The target is the FAD assembly factor SdhE.

Target sequence: MDYFNKTSLTKKLLYQSKNRGCKEIGLILGKFAEKFLANMDAANLADFALILNQNDIDIYDWITSKTAPPSHLNSKVMLQILSFDINNIEA

Starting nanobody, numbered sequentially along its chain: EVQLLESGGGEVQPGGSLRLSCAASGFTISSYIMSWYRQAPGKQREWVSHIYRRGNTSYAESVKGRFTISRDNAKNTLYLQMSSLRAEDTAVYYCARIRQTETGLDYVWGQGTLVTVKP

The two are predicted to dock like this:
């Protein structure tokens, strides 16, 4: 992935993170993306894109630990999202 | 201080079983994602299993159906029940606590416990 395509991709993923049908998911994913997206490598960006293509109900269930994510989505980025605590992230 | 201490490793025959324990101190295990990893000689450390904060679990495909992660919150102890053991399960097994920080994921590791599967 070249520099131009990475910049376009990160803008797209940030938009997708913030603009969800479920407001709570948009807040969580939006804050996560604002903090970590710029520093993701190409593999992590691809994994993040795959997660963002899942429906909000499944994402919500994973974030709230109601269900475990499927093994093919259980990447480093998924673990970062599941470990992200929007209320407890400050230093 | 945060510490993880694994125990229960040893030698076992193929098809045998072992239960690994990980005693945690300095934090409450139910507040974190807890995990088992393993490292065979000359190989990269690989993920085995997670137990999530609510108690739901996930497994690497290579161990699914043979290994069970669990915890005892009253004893602050994580477990890995291993059954139908195979030669490829030979590794040092590590307990891990996972926390998201400002700079990424933070892992606390135990020292590991050796599991050897020999005929």

Every structure and binding effect we discuss is computed, and none is measured.

## Round 1: position 54

My prediction is that Arg54 to Gly, in the binder's CDR2, strengthens binding. The starting design has no reliable placement on the target, whereas the mutant settles with its Gly54 backbone hydrogen-bonded to target Ser65. Perhaps shedding a long, charged side chain lets the loop approach, or glycine's flexibility lets it turn. This becomes our template, the design we build on.

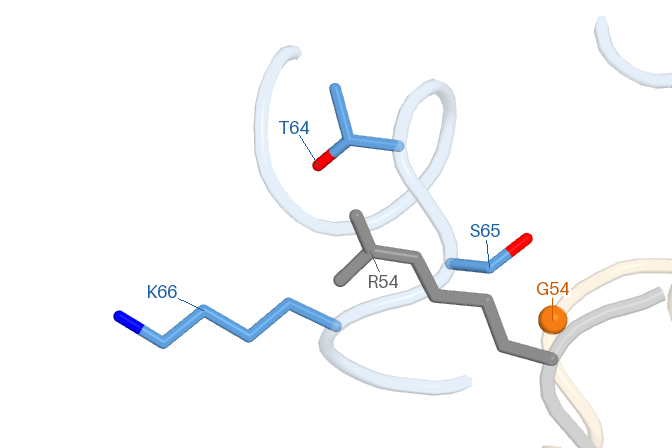
Arg54 to Gly, with the old side chain in gray, the new residue in orange, and target Thr64, Ser65 and Lys66 in blue. Here and below, any dashes link polar atoms that lie close in one sampled model; a bond that most other predictions lack is treated as absent in the text.

## Round 2: position 29

In summary, Ile29 to Val is predicted to be a neutral change. Neither side chain at this CDR1 position stays in contact with the target, which may be why one carbon matters so little. A salt bridge appears between binder Arg99 and target Glu90 without evident benefit, and we keep Ile29.

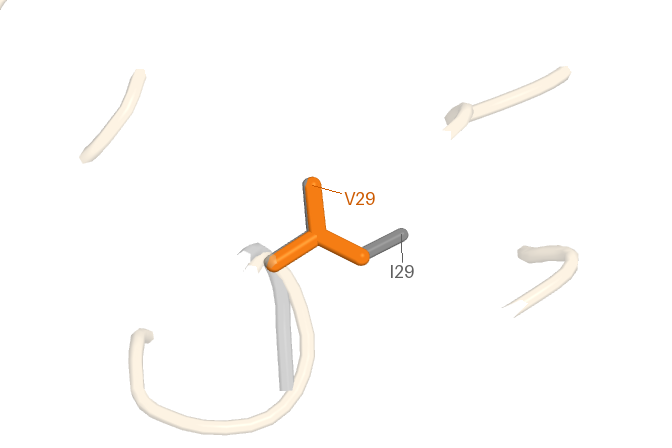
Ile29 to Val, with no target residue near enough to draw.

## Round 3: position 52

With Tyr52 to Glu, the binder's computed affinity falls sharply. In the template, this CDR2 tyrosine rests against target Ala68, Pro69 and Leu82, but with glutamate no convincing complex forms. Those three partners are nonpolar, so I suspect they suit an aromatic ring and offer nothing to compensate a buried charge. Tyr52 stays.

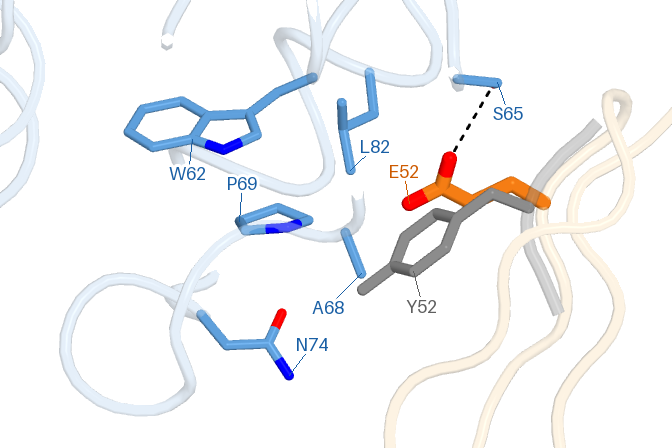
Tyr52 to Glu, with target residues including Ala68, Pro69 and Leu82.

## Round 4: positions 58 and 105

The variant combining Ser58 to Phe and Leu105 to Ile loses a great deal of predicted affinity. Ser58, in CDR2, only grazes target Asn74, while Leu105, in CDR3, lies against target Leu79 and Gln80. The double mutant cannot be placed reliably. Added bulk at 58 or altered branching at 105 could be responsible, and this round cannot separate them. We keep neither.

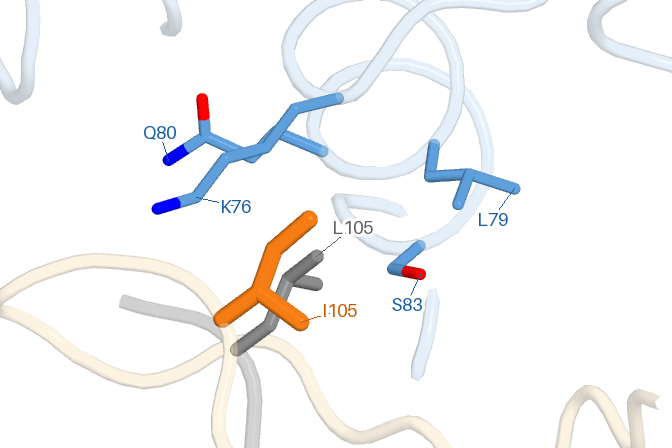
Leu105 to Ile, with target Lys76, Leu79, Gln80 and Ser83.

## Round 5: position 33

The binder with Ile33 to Leu is modelled as a hit comparable to the template. Both versions of this CDR1 residue meet target Leu79, Leu82 and Ser83, suggesting that either hydrophobic shape fits. Elsewhere, binder Gln100 trades packing against target Ser83 for hydrogen bonds involving the backbone, and binder Leu105 reaches target Lys76. With no net advantage, we stay with Ile33.

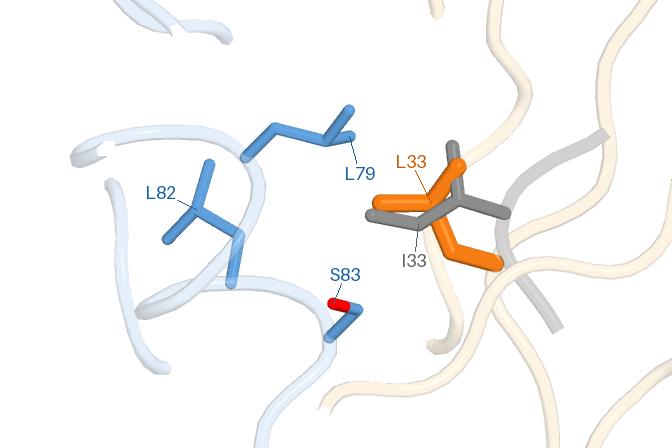
Ile33 to Leu, beside target Leu79, Leu82 and Ser83.

## Round 6: position 98

Now we change Ile98 to Leu, and the predicted hold on the target is neither tighter nor looser. This CDR3 position leans on target Leu79 either way, although binder Ile33 loses its own contact with that leucine. Preserving size and hydrophobicity seems sufficient here. The template is unchanged.

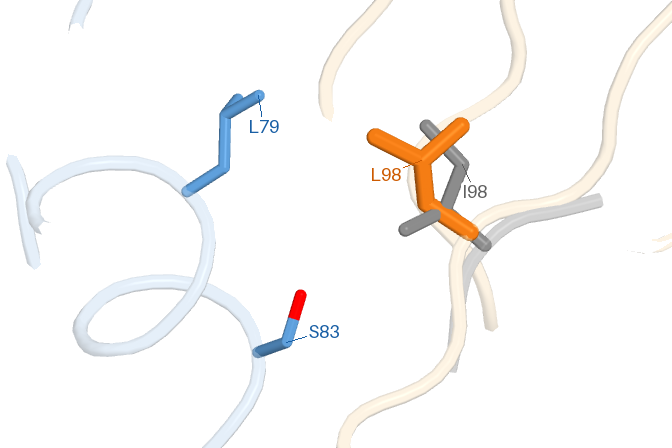
Ile98 to Leu, beside target Leu79 and Ser83.

## Round 7: position 105

I expect Leu105 to Gln to weaken binding greatly. The template's leucine covers target Leu79 and Gln80, and the glutamine mutant has no well-defined binding position. Because this mutation comes alone, we can attach the loss to position 105. A polar amide is probably a poor substitute for hydrocarbon next to the target's leucine. We retain Leu105.

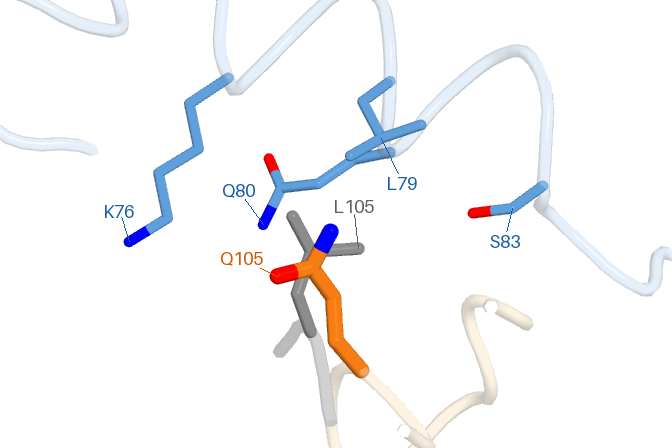
Leu105 to Gln, with target Lys76, Leu79, Gln80 and Ser83.

## Round 8: position 52

For Tyr52 to Trp, the computed verdict is a neutral change. Tryptophan keeps the contacts with target Pro69 and Leu82 and exchanges target Ala68 for Leu79. Binder Gln100 adds a backbone hydrogen bond to target Ser83, and binder Leu105 picks up target Lys76. A second aromatic ring apparently serves where glutamate cannot, but its extra size buys nothing, so Tyr52 remains.

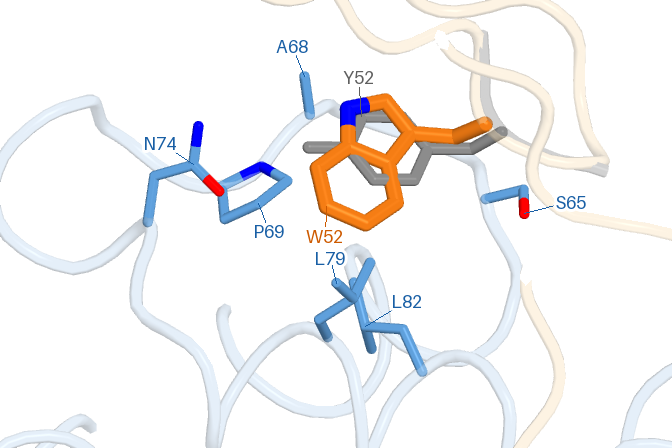
Tyr52 to Trp, with target residues including Ala68, Pro69, Leu79 and Leu82.

## Round 9: position 58

With Ser58 to Tyr, predicted affinity drops steeply. Serine only brushes target Asn74, yet replacing it leaves the binder without a dependable placement. My inference is that there is little room for a ring here. That makes Phe58 a plausible culprit in round 4, though it doesn't clear Ile105. We keep serine.

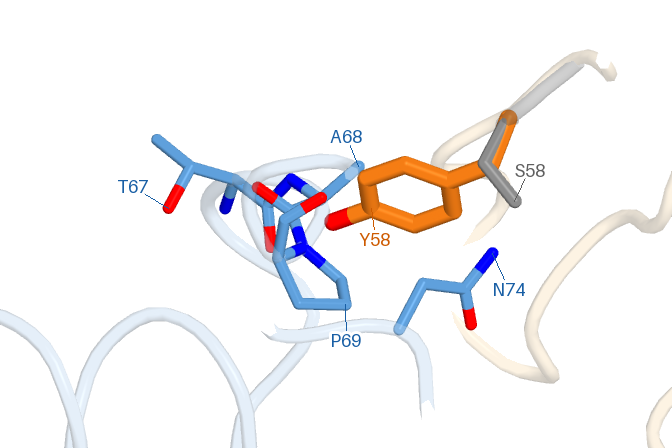
Ser58 to Tyr, overlaid on the template's pose, with target Thr67, Ala68, Pro69 and Asn74.

## Round 10: position 100

The Gln100 to Leu variant gains predicted affinity. In CDR3, glutamine sits against target Phe36, Gln80, Ser83 and Phe84, and hydrogen-bonds to that Gln80. Leucine gives up the bond but keeps all four neighbours, and the two phenylalanines probably prefer its nonpolar surface.

New hydrogen bonds may also contribute: binder Tyr52 and Ser58 both bond to target Asn74, and binder Arg99 to the backbone of target Ala91. Leu100 joins Gly54 in the template.

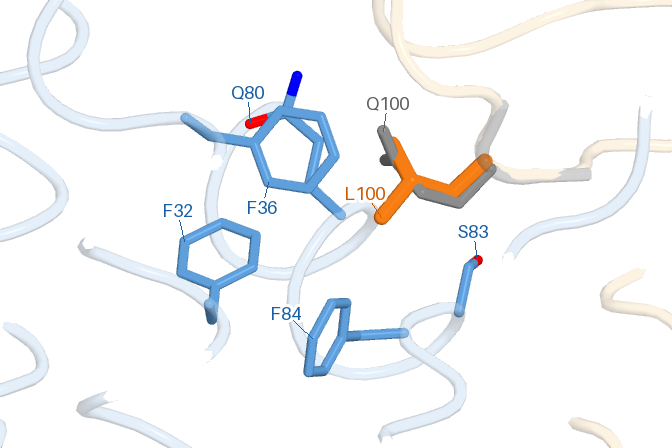
Gln100 to Leu, among target Phe32, Phe36, Gln80, Ser83 and Phe84.

## Round 11: positions 56 and 101

The binder with Asn56 to Pro and Thr101 to Leu is predicted to be a far stronger hit than the template. In CDR2, Asn56 hydrogen-bonds to the backbone of target Ser65 and touches target Thr67 and Ala68. Proline loses that bond but lies along the whole target loop from Ser65 to Ala68. Binder Arg53 now makes a backbone hydrogen bond to target Ser65, and the one from Gly54 that we saw in round 1 reappears. Proline's rigidity may hold CDR2 in a matching shape.

In CDR3, Thr101 rests on target Ala91, whereas Leu101 only skims target Phe36, and binder Leu100 now reaches target Phe32. The three hydrogen bonds gained in round 10 disappear. The contacts make proline a tempting explanation, but neither mutation is tested alone, so the credit belongs to the pair. Both enter the template.

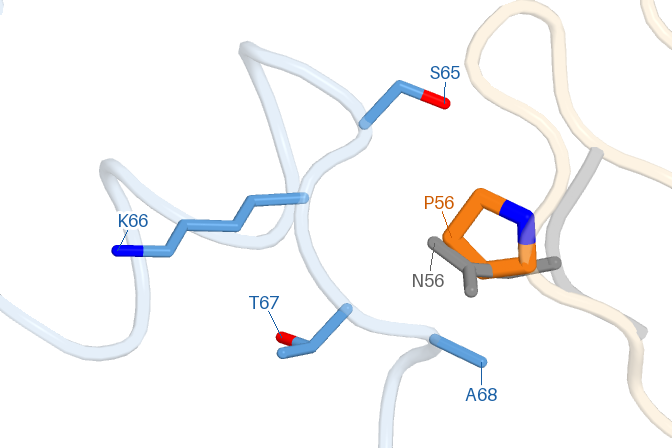
Asn56 to Pro, alongside target Ser65, Lys66, Thr67 and Ala68.

## Round 12: position 33

Change Ile33 to Thr, and the modelled grip becomes much looser. Isoleucine presses against target Leu79 and Leu82, while threonine hardly reaches target Leu79 and Ser83. The binder's framework Trp47 also loses target Asn74, and binder Arg53 loses its bond to target Ser65. Since leucine is tolerated here, threonine is probably too small or too polar. Ile33 stays.

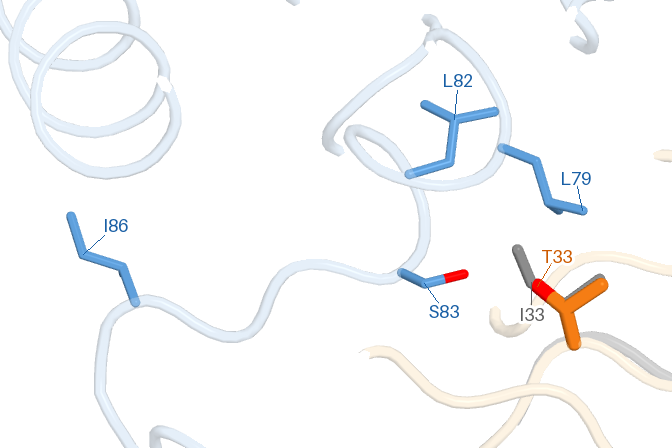
Ile33 to Thr, with target Leu79, Leu82, Ser83 and Ile86.

## Round 13: position 52

My prediction for Tyr52 to Asn is much weaker binding. The ring's packing with target Ala68, Pro69 and Leu82 gives way to faint contacts with target Ser65 and Leu82. Binder Arg53 loses its bond to target Ser65, and binder Leu100 loses target Phe32. Asparagine is uncharged, so the missing ring may also explain much of the glutamate result. We keep Tyr52.

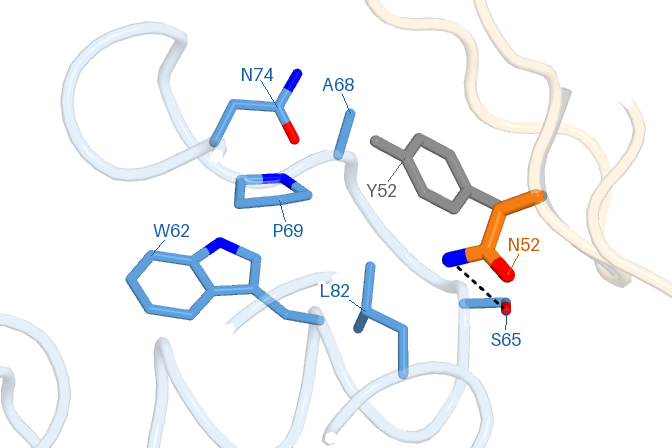
Tyr52 to Asn, with target residues including Ser65, Ala68, Pro69 and Leu82.

## Round 14: positions 32 and 50

Tyr32 to Trp with His50 to Ser amounts to a predicted setback. Binder position 32, in CDR1, makes no lasting target contact with either ring. His50, in CDR2, touches target Leu79, a contact serine fails to keep, and binder Trp47 parts from target Asn74. Shortening residue 50 looks the likelier cause, but an indirect effect of Trp32 remains possible. Neither goes forward.

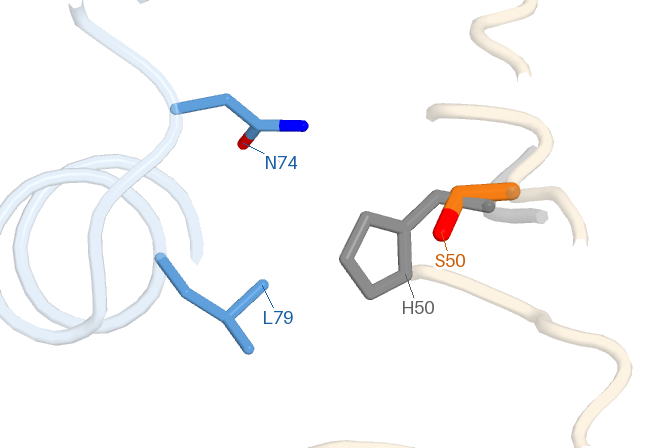
His50 to Ser, near target Asn74 and Leu79.

## Round 15: position 56

With Pro56 to Tyr, the expected affinity falls a long way. Tyrosine still spans target Ser65 to Ala68 and even adds a hydrogen bond to the backbone of target Lys66. However, binder Arg53 and Gly54 both lose their backbone bonds to target Ser65. This supports the idea that proline works by shaping its neighbours, and it stays in the template.

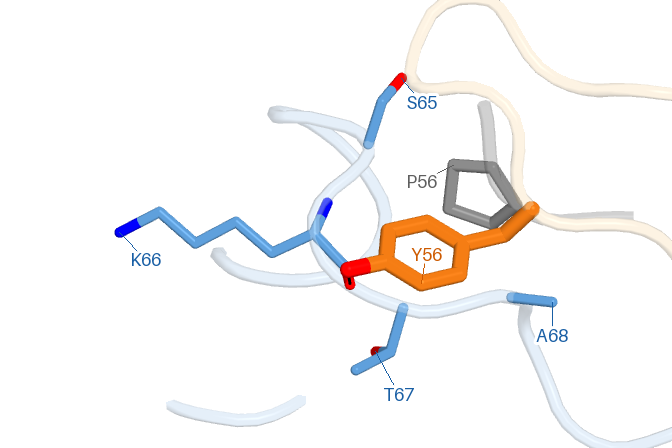
Pro56 to Tyr, alongside target Ser65, Lys66, Thr67 and Ala68.

## Round 16: positions 102 and 105

The variant carrying Glu102 to Phe and Leu105 to Ile, both in CDR3, suffers a large loss of computed affinity. Glu102 forms a salt bridge with target Lys35, whereas phenylalanine makes only glancing contacts with target Lys35, Phe36 and Glu90. Ile105 preserves the packing against target Leu79 and Gln80, while binder Trp47 loses target Asn74.

I suspect the lost salt bridge. Still, Ile105 has now appeared in two damaging pairs and never alone, so we cannot assign the blame. We drop both mutations.

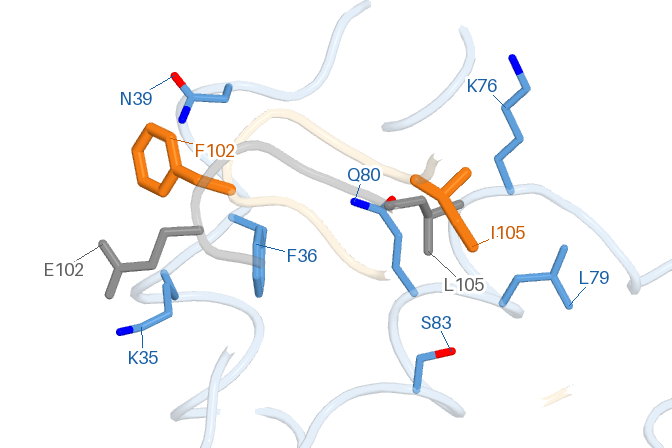
Glu102 to Phe and Leu105 to Ile, with target residues including Lys35, Phe36, Leu79 and Gln80.

## Round 17: position 58

We change Ser58 to Lys, and the predicted hold loosens. In place of serine's light touch on target Asn74, lysine hydrogen-bonds to the backbone of target Pro69, but binder Trp47 no longer meets target Asn74. As with tyrosine, a larger side chain may disturb the surrounding fit. Ser58 remains.

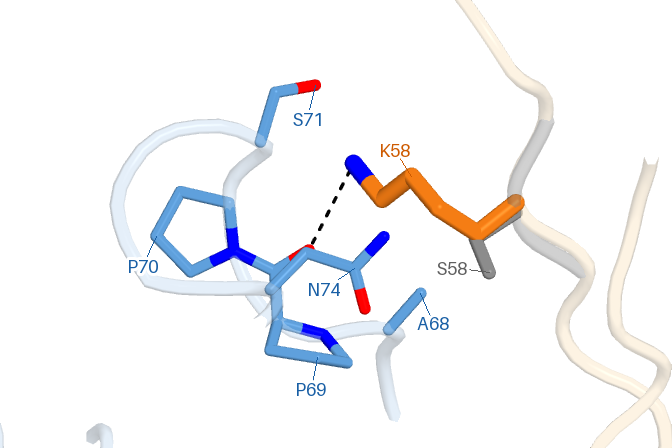
Ser58 to Lys, with target residues including Pro69, Ser71 and Asn74.

## The resulting design

The best design overall is the template from round 11, carrying Arg54 to Gly, Asn56 to Pro, Gln100 to Leu and Thr101 to Leu. It is predicted to bind far better than the starting nanobody, with a confidently modelled interface.

Final sequence: EVQLLESGGGEVQPGGSLRLSCAASGFTISSYIMSWYRQAPGKQREWVSHIYRGGPTSYAESVKGRFTISRDNAKNTLYLQMSSLRAEDTAVYYCARIRLLETGLDYVWGQGTLVTVKP

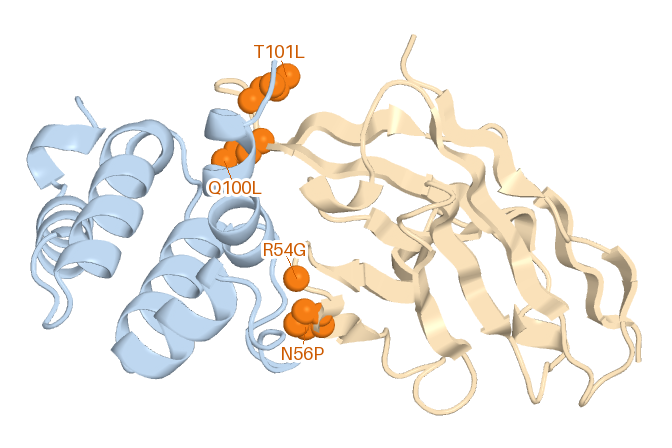
The whole final complex, with the target in pale blue, the binder in pale orange and the side chains that differ from the start as orange spheres.

## What SdhE wants from a binder

The predictions favor hydrophobic cover for target Leu79 and Leu82 and their surroundings. On the binder, that means isoleucine or leucine at 33 and 98, tyrosine or tryptophan at 52, leucine at 105, and probably histidine retained at 50. Leucine at 100 extends that cover to target Phe32, Phe36 and Phe84.

Along the target loop from Ser65 to Ala68, they favor a CDR2 with glycine at 54 and proline at 56, where the backbones of residues 53 and 54 hydrogen-bond to target Ser65. Binder Trp47 rests on target Asn74, and binder Arg99 and Glu102 form salt bridges with target Glu90 and Lys35 respectively, although none of those three binder residues is tested alone.

They argue against small polar or charged replacements in the hydrophobic patch, tyrosine in place of Pro56, and large side chains at 58. They also caution against chasing a new hydrogen bond when it costs the binder its existing packing or backbone fit.